Interviewer: The target is a CARD domain-containing protein from Hyloidea, possibly just one domain of it: MADKLEDIRPELVKCCSEALILELLDDLRRQKILSKLEVESITQASTLRAEKCRQLINTVIGKGNYSCNVLLQKIREKDPALSENLGLTV

The starting nanobody is: QVQLVESGGGLVQAGGSLRLSCAASGSLGSFYRMGWYRQAPGKQRELVAAINLFGELKYADSVKGRFTLSRDNAKNTVYLQMNSLKPEDTAVYYCNVLYRTEYWGQGTQVTVSS

Folding the sequences together gives this model.
């Protein structure tokens, strides 16, 4: 799953909205994939949407394949249009 | 950047079989989604079969159980094995690949005579 997240990383960084990033952070915190400190680090690292997205992806990759799969499934649940563009649907 | 080469179409009698191939040329990482669509004259292009980044497969109801999609990652090639062909399967079959953007093949004609 980390390999697959890396493959879509450029397009995800390009297209992932700030609203989607915040929703993903909330869900990943709720599922204890991210700690409160990690969520704060991602949101406070930069004012730039693209950099928040990069930091989210970097943090999740560092947690291993299960966490990467959870992120990809959450994107599929929350943003159907982005998911279609990324081929996360069939 | 990505070129798709389709092959394997042709004329076949009802009940027969064909195997379509789609080879992707160029430098590909993992494709996001790959599959086949078809378009009969006067009809809209419809999905036949697809496989996504997770390996999830989808088939149109009209081909389920008769067609099998497979892939060879080493060759960047996807195959559509079409068995028990019917006259209603007559169409131009298009390879479709999603890798950052969508790519289409030029199409290969499949004609099933009764």
């Amino acid at each position: 799953m980390a390999d697959k997240l890396e493959d879509i990383r450029p397009e995800l960084v390009k297209c992932c909205s700030e609203a989607l990033i915040l929703e993903l952070l909330d869900d990943l915190r709720r599922q204890k994939i991210l700690s409160k400190l990690e969520v704060e680090s991602i949101t406070q690292a930069s004012t730039l949407r693209a950099e928040k997205c990069r930091q989210l992806i970097n943090t999740v990759i560092g947690k291993g394949n299960y966490s990467c799969n959870v992120l990809l499934q959450k994107i599929r649940e929350k943003d159907p249009a982005l998911s279609e563009n990324l081929g996360l649907t069939v | 950047q990505v070129q798709l080469v389709e092959s394997g179409g042709g004329l076949v009698q009802a009940g027969g079989s064909l195997r379509l191939s789609c080879a992707a040329s160029g430098s590909l990482g993992s494709f996001y989604r790959m599959g086949w669509y078809r378009q009969a004259p006067g009809k809209q292009r419809e999905l036949v079969a697809a496989i996504n980044l997770f390996g999830e497969l989808k088939y149109a109801d009209s081909v389920k159980g008769r067609f099998t999609l497979s892939r060879d990652n080493a060759k960047n090639t996807v195959y559509l094995q079409m068995n028990s062909l019917k006259p209603e399967d007559t169409a131009v079959y298009y390879c479709n690949v999603l890798y950052r953007t969508e790519y289409w093949g030029q199409g290969t004609q499949v004609t099933v005579s009764s």

Designer: Every structure and outcome here is a computed prediction, not a laboratory measurement.

Interviewer: Numbering sequentially along each chain, what does T101G do in CDR3?

Designer: It is predicted to be helpful and becomes the baseline. Neither residue steadily touches the target, so the cause is unclear. Elsewhere, the binder's Asn52 moves its hydrogen bond from the backbone of target Leu88 to that of Gly87.

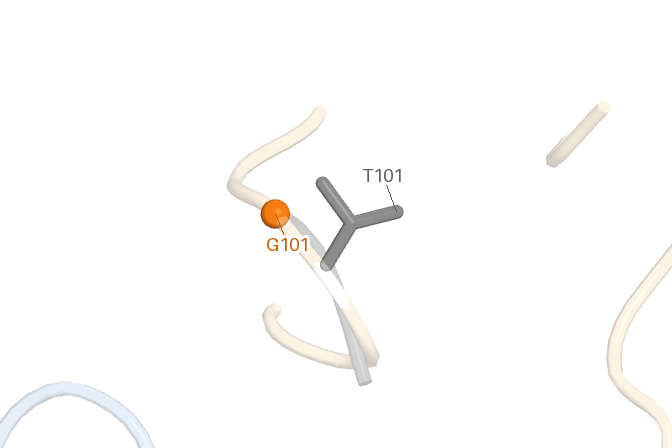
T101G, with no target residue near enough to draw; close-ups show old side chains gray, new ones orange and target residues blue. In every panel, a dashed line is a polar contact in that particular model; the text follows the consensus of the predictions, so the two can differ.

Interviewer: And L28K, in CDR1?

Designer: It is predicted to be harmless but no better, so the baseline stays. Neither leucine nor lysine makes lasting contact there.

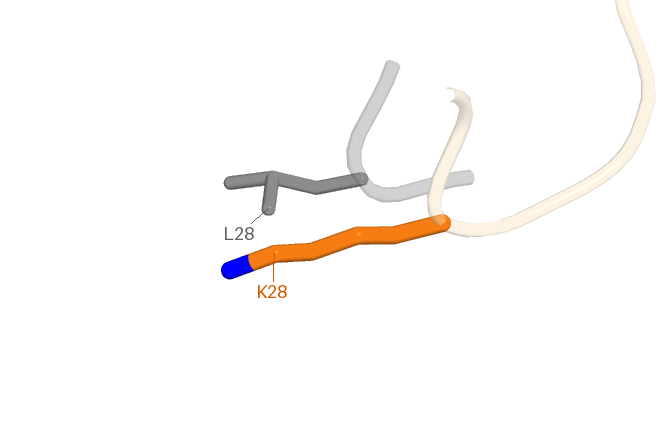
L28K, with no target residue near enough to draw.

Interviewer: What about Y32I in CDR1, with L98F and Y99K in CDR3?

Designer: That design underperforms in silico. Position 32 leaves target Ile8 and Leu86 for Gly87 and Leu88, position 98 shifts off target Asn85, and the new lysine only grazes target Asp7. The binder's Arg33 also loses its salt bridge to target Glu84.

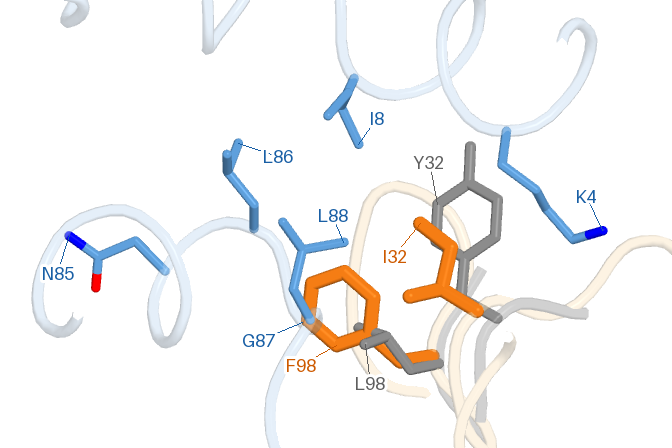
Y32I and L98F near target Ile8 and Asn85 to Leu88, with the old binder overlaid on the new pose.

Interviewer: How do L53K, F54V and L57I fare in CDR2?

Designer: They are predicted to be very harmful, leaving no reliable binding arrangement. In the baseline, Leu53 rests against target Lys4, and Phe54 against target Met1, Lys4, Leu72 and Leu88. Placing like charges together while shrinking a hydrophobic contact may be responsible.

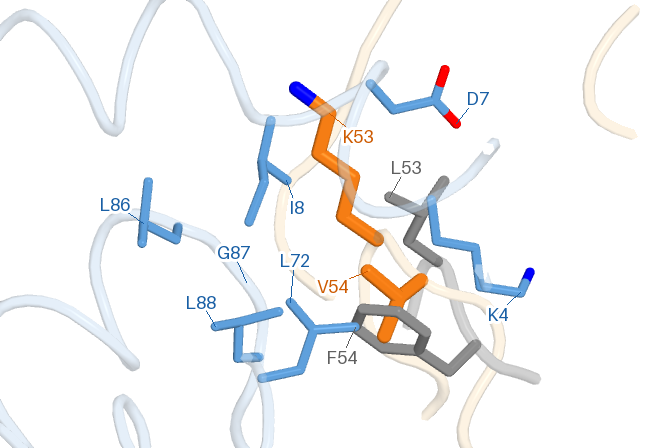
F54V and L53K near target Lys4, Leu72 and Leu88.

Interviewer: And N52S, E56Q and K58W, in the same loop?

Designer: This design underperforms badly in silico and cannot be placed with confidence. The binder's Glu56 loses the charge that pairs with target Arg76, and Asn52 and Lys58, which lie against target Val90, are replaced. Any of these could matter.

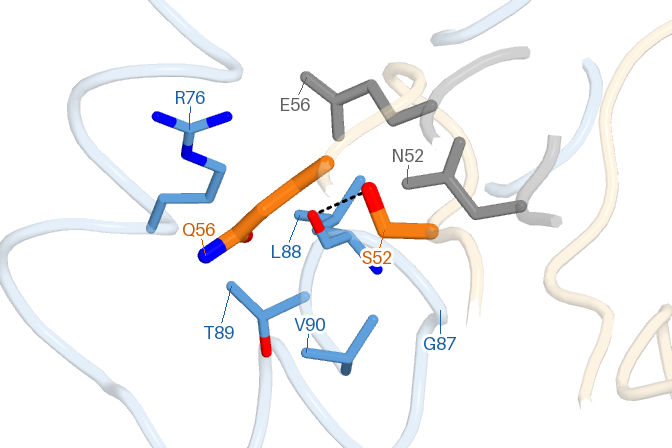
N52S and E56Q near target Arg76, Gly87 and Val90.

Interviewer: What happens with Y32R, R33E and L98F?

Designer: Together they are predicted to be very harmful, and no convincing complex forms. The baseline's Arg33, in CDR1, pairs with target Glu84 and hydrogen-bonds to the backbone of target Thr89. Glutamate might repel that acid, though its effect is not isolated.

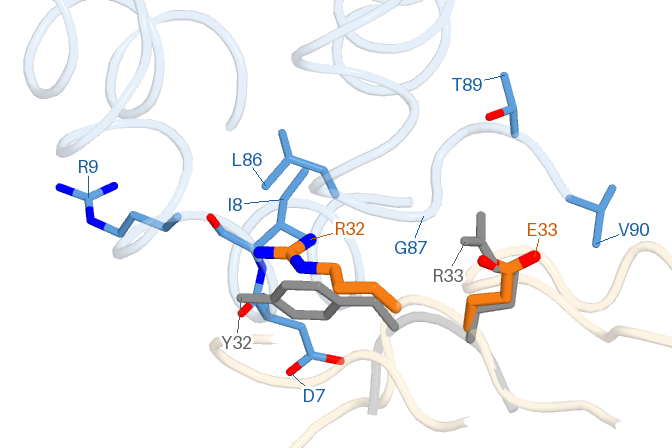
R33E and Y32R overlaid on the earlier pose, near target Ile8, Leu86 and Thr89.

Interviewer: What about K58R alone?

Designer: It performs about the same in silico and is not kept. Arginine still leans on target Val90 and adds a hydrogen bond to its backbone, without evident benefit.

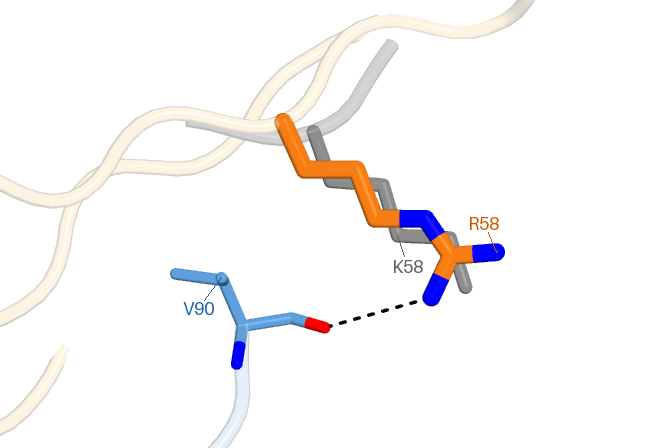
K58R beside target Val90.

Interviewer: And L53F?

Designer: It is predicted to be very harmful. The ring keeps target Lys4 and reaches Asp7, but despite other new contacts, the binder's Tyr32 loses target Ile8 and the salt bridge to target Glu84 breaks. The extra bulk may shift the whole interface.

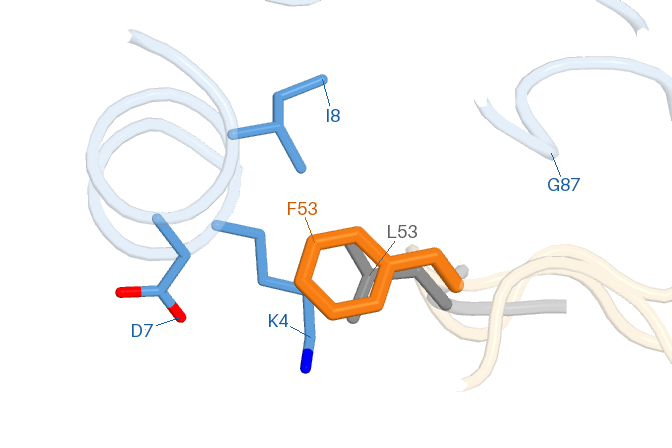
L53F near target Lys4, Asp7 and Ile8.

Interviewer: How about L53Y, F54L and L57F?

Designer: The combination underperforms in silico. Tyrosine keeps target Lys4 and adds Ile8, Gly87 and Leu88, while the smaller leucine gives up target Leu72. Position 57 still only brushes target Val90. Broader contact at 53 does not ensure a better design.

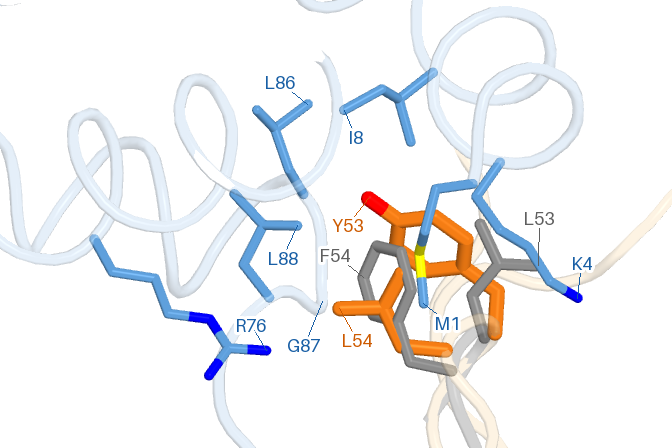
F54L and L53Y near target Met1, Lys4, Ile8 and Leu88.

Interviewer: What does R33I do?

Designer: It underperforms severely in silico, with no dependable placement. Isoleucine's side chain can neither pair with target Glu84 nor hydrogen-bond to target Thr89. As a lone mutation, it suggests that arginine anchors the interface.

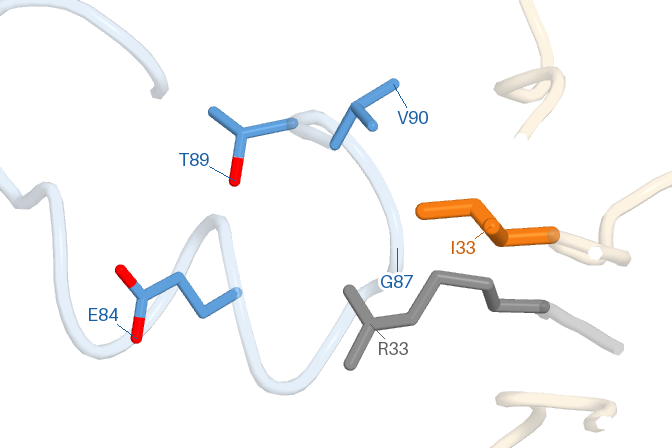
R33I near target Glu84, Thr89 and Val90.

Interviewer: And Y32Q, R33F and E56D?

Designer: They are predicted to be very harmful, and the binder's position becomes uncertain. Losing its Arg33 could suffice, but the ring against target Ile8 and Leu86 also goes, and the acid facing target Arg76 shortens.

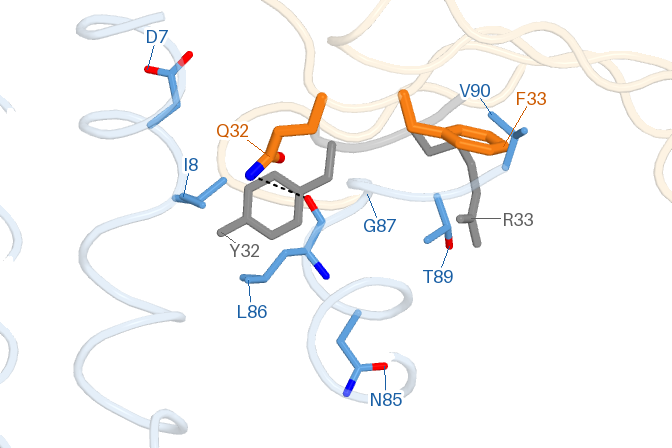
Y32Q and R33F near target Ile8, Leu86 and Thr89.

Interviewer: What comes of Y32L, I51F and F54Y?

Designer: This design underperforms heavily in silico, with no trustworthy complex to inspect. It removes the ring at 32, enlarges a CDR2 residue that scarcely reaches target Val90, and brings a hydroxyl to the largely hydrophobic contacts at 54. Their effects cannot be separated.

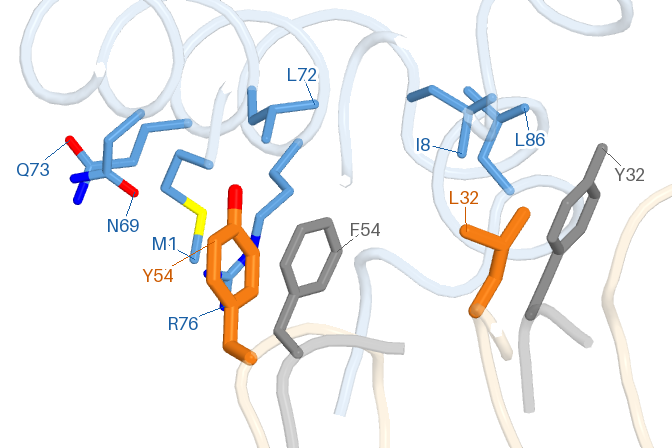
F54Y and Y32L near target Met1, Ile8, Leu72 and Leu86.

Interviewer: How does R100I fare in CDR3?

Designer: It is predicted to be very harmful. Arginine lies against target Glu11, whereas isoleucine merely skims Asp7, and the binder's Tyr32 loses target Leu86. A long, positive side chain probably suits this acidic patch better.

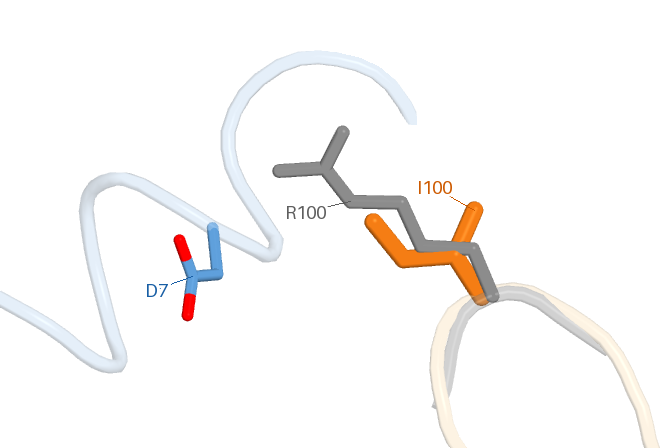
R100I near target Asp7, with the old binder overlaid on the new pose.

Interviewer: And L98H?

Designer: It underperforms sharply in silico. Contact moves from target Asn85 to Gly87, while the binder's Tyr32 and Phe54 lose target Leu86 and Lys4, respectively. Leucine may seat the loops better than a polar ring does.

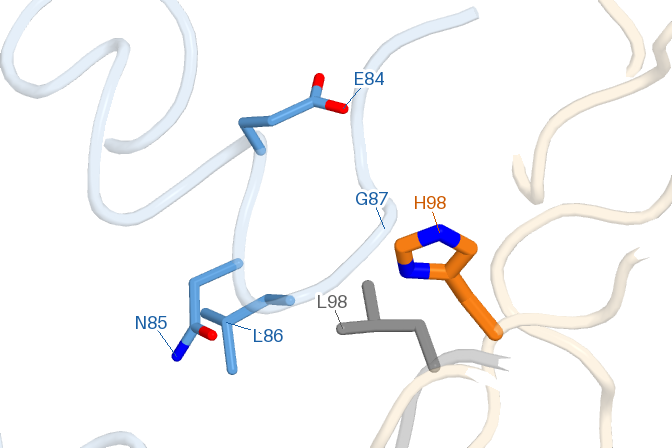
L98H near target Glu84 to Gly87.

Interviewer: What about Y32W and F54L, with E102N in CDR3?

Designer: This design outperforms the baseline in silico and replaces it. Tryptophan's larger ring keeps target Ile8 and Leu86 and reaches Glu11. The new leucine retains target Met1 and Leu88, while position 102 has no stable contact before or after. The binder's Leu53 also gains target Ile8 and a backbone-to-backbone hydrogen bond with target Gly87. The fit may be snugger, but no single mutation can take the credit.

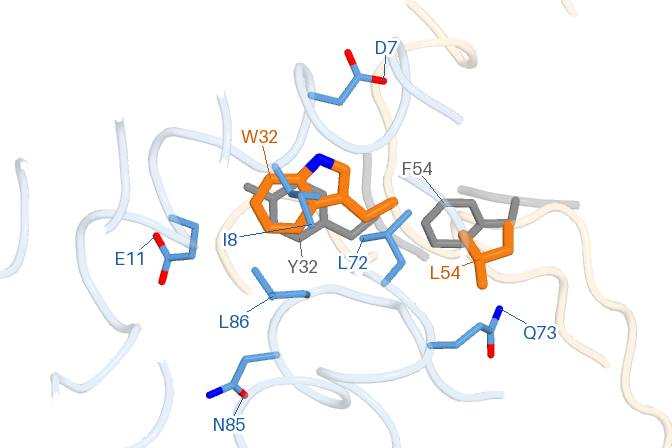
Y32W and F54L near target Ile8, Glu11, Leu72 and Leu86.

Interviewer: What does E56D do by itself?

Designer: It is predicted to be harmful. The salt bridge to target Arg76 survives, but the binder's Leu53 loses its newly gained contacts. Perhaps the shorter acid tugs CDR2 out of position to reach its partner.

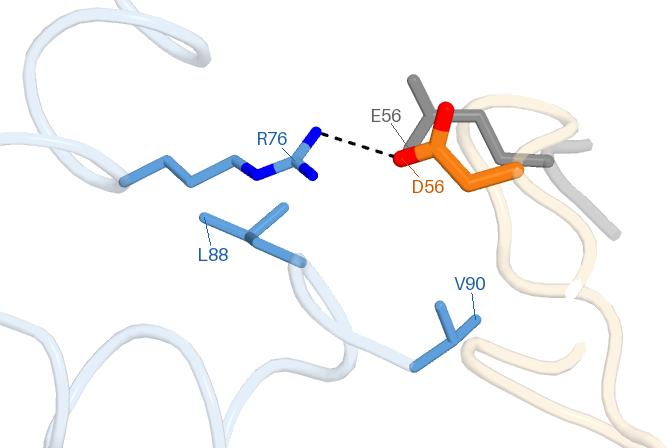
E56D near target Arg76, Leu88 and Val90.

Interviewer: And E56K?

Designer: That underperforms by a wide margin in silico. Lysine loses the salt bridge to target Arg76 and hardly meets Val90, which suggests that negative charge matters here.

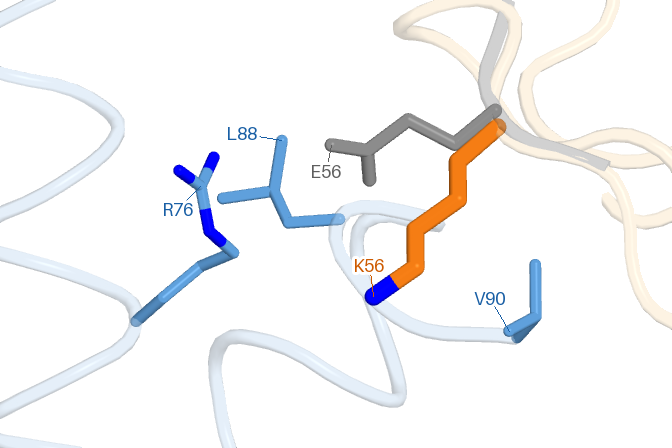
E56K near target Arg76, Leu88 and Val90.

Interviewer: How about G29A in CDR1, with R33P and L54G?

Designer: They are predicted to be very harmful, yielding no credible binding arrangement. Proline removes the partner of target Glu84, and glycine removes the side chain covering target Met1 and Leu88. The baseline's Gly29 only grazes target Asp7, so alanine's part is unclear.

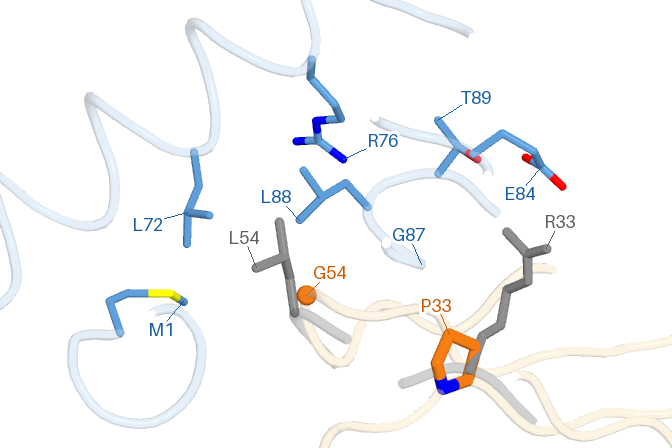
R33P and L54G overlaid on the earlier pose, near target Met1, Glu84 and Leu88.

Interviewer: Which design is best overall?

Designer: The one carrying T101G, Y32W, F54L and E102N. It far outperforms the start in silico, and its predicted interface is moderately confident: QVQLVESGGGLVQAGGSLRLSCAASGSLGSFWRMGWYRQAPGKQRELVAAINLLGELKYADSVKGRFTLSRDNAKNTVYLQMNSLKPEDTAVYYCNVLYRGNYWGQGTQVTVSS

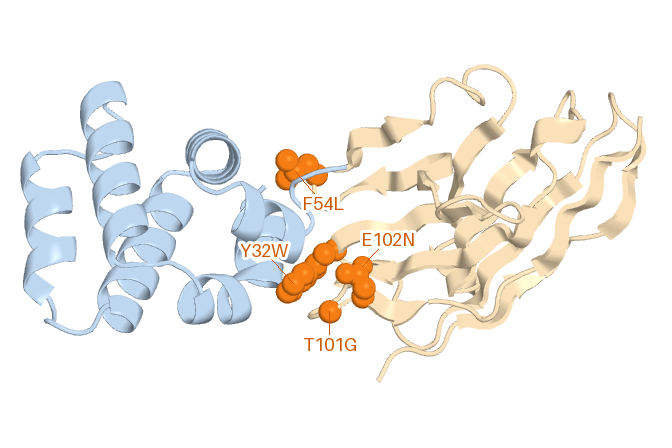
The final complex, with the target pale blue, the binder pale orange and side chains that differ from the start as orange spheres.

Interviewer: What does this target want from a binder?

Designer: The predictions favor hydrophobic packing supported by matched charges. The binder does best with Arg33 facing target Glu84 and Thr89, Glu56 facing target Arg76, and Arg100 retained near target Glu11. Packing calls for a large aromatic at 32 against target Ile8 and Leu86, leucine at 53 and 98, and a hydrophobic residue at 54 against target Met1 and Leu88. The binder's Asn52 bonds to the target's backbone, and either lysine or arginine at 58 suits target Val90.

They disfavor replacing either arginine with isoleucine, shortening the acid at 56 or reversing its charge, and putting phenylalanine at 53 or histidine at 98.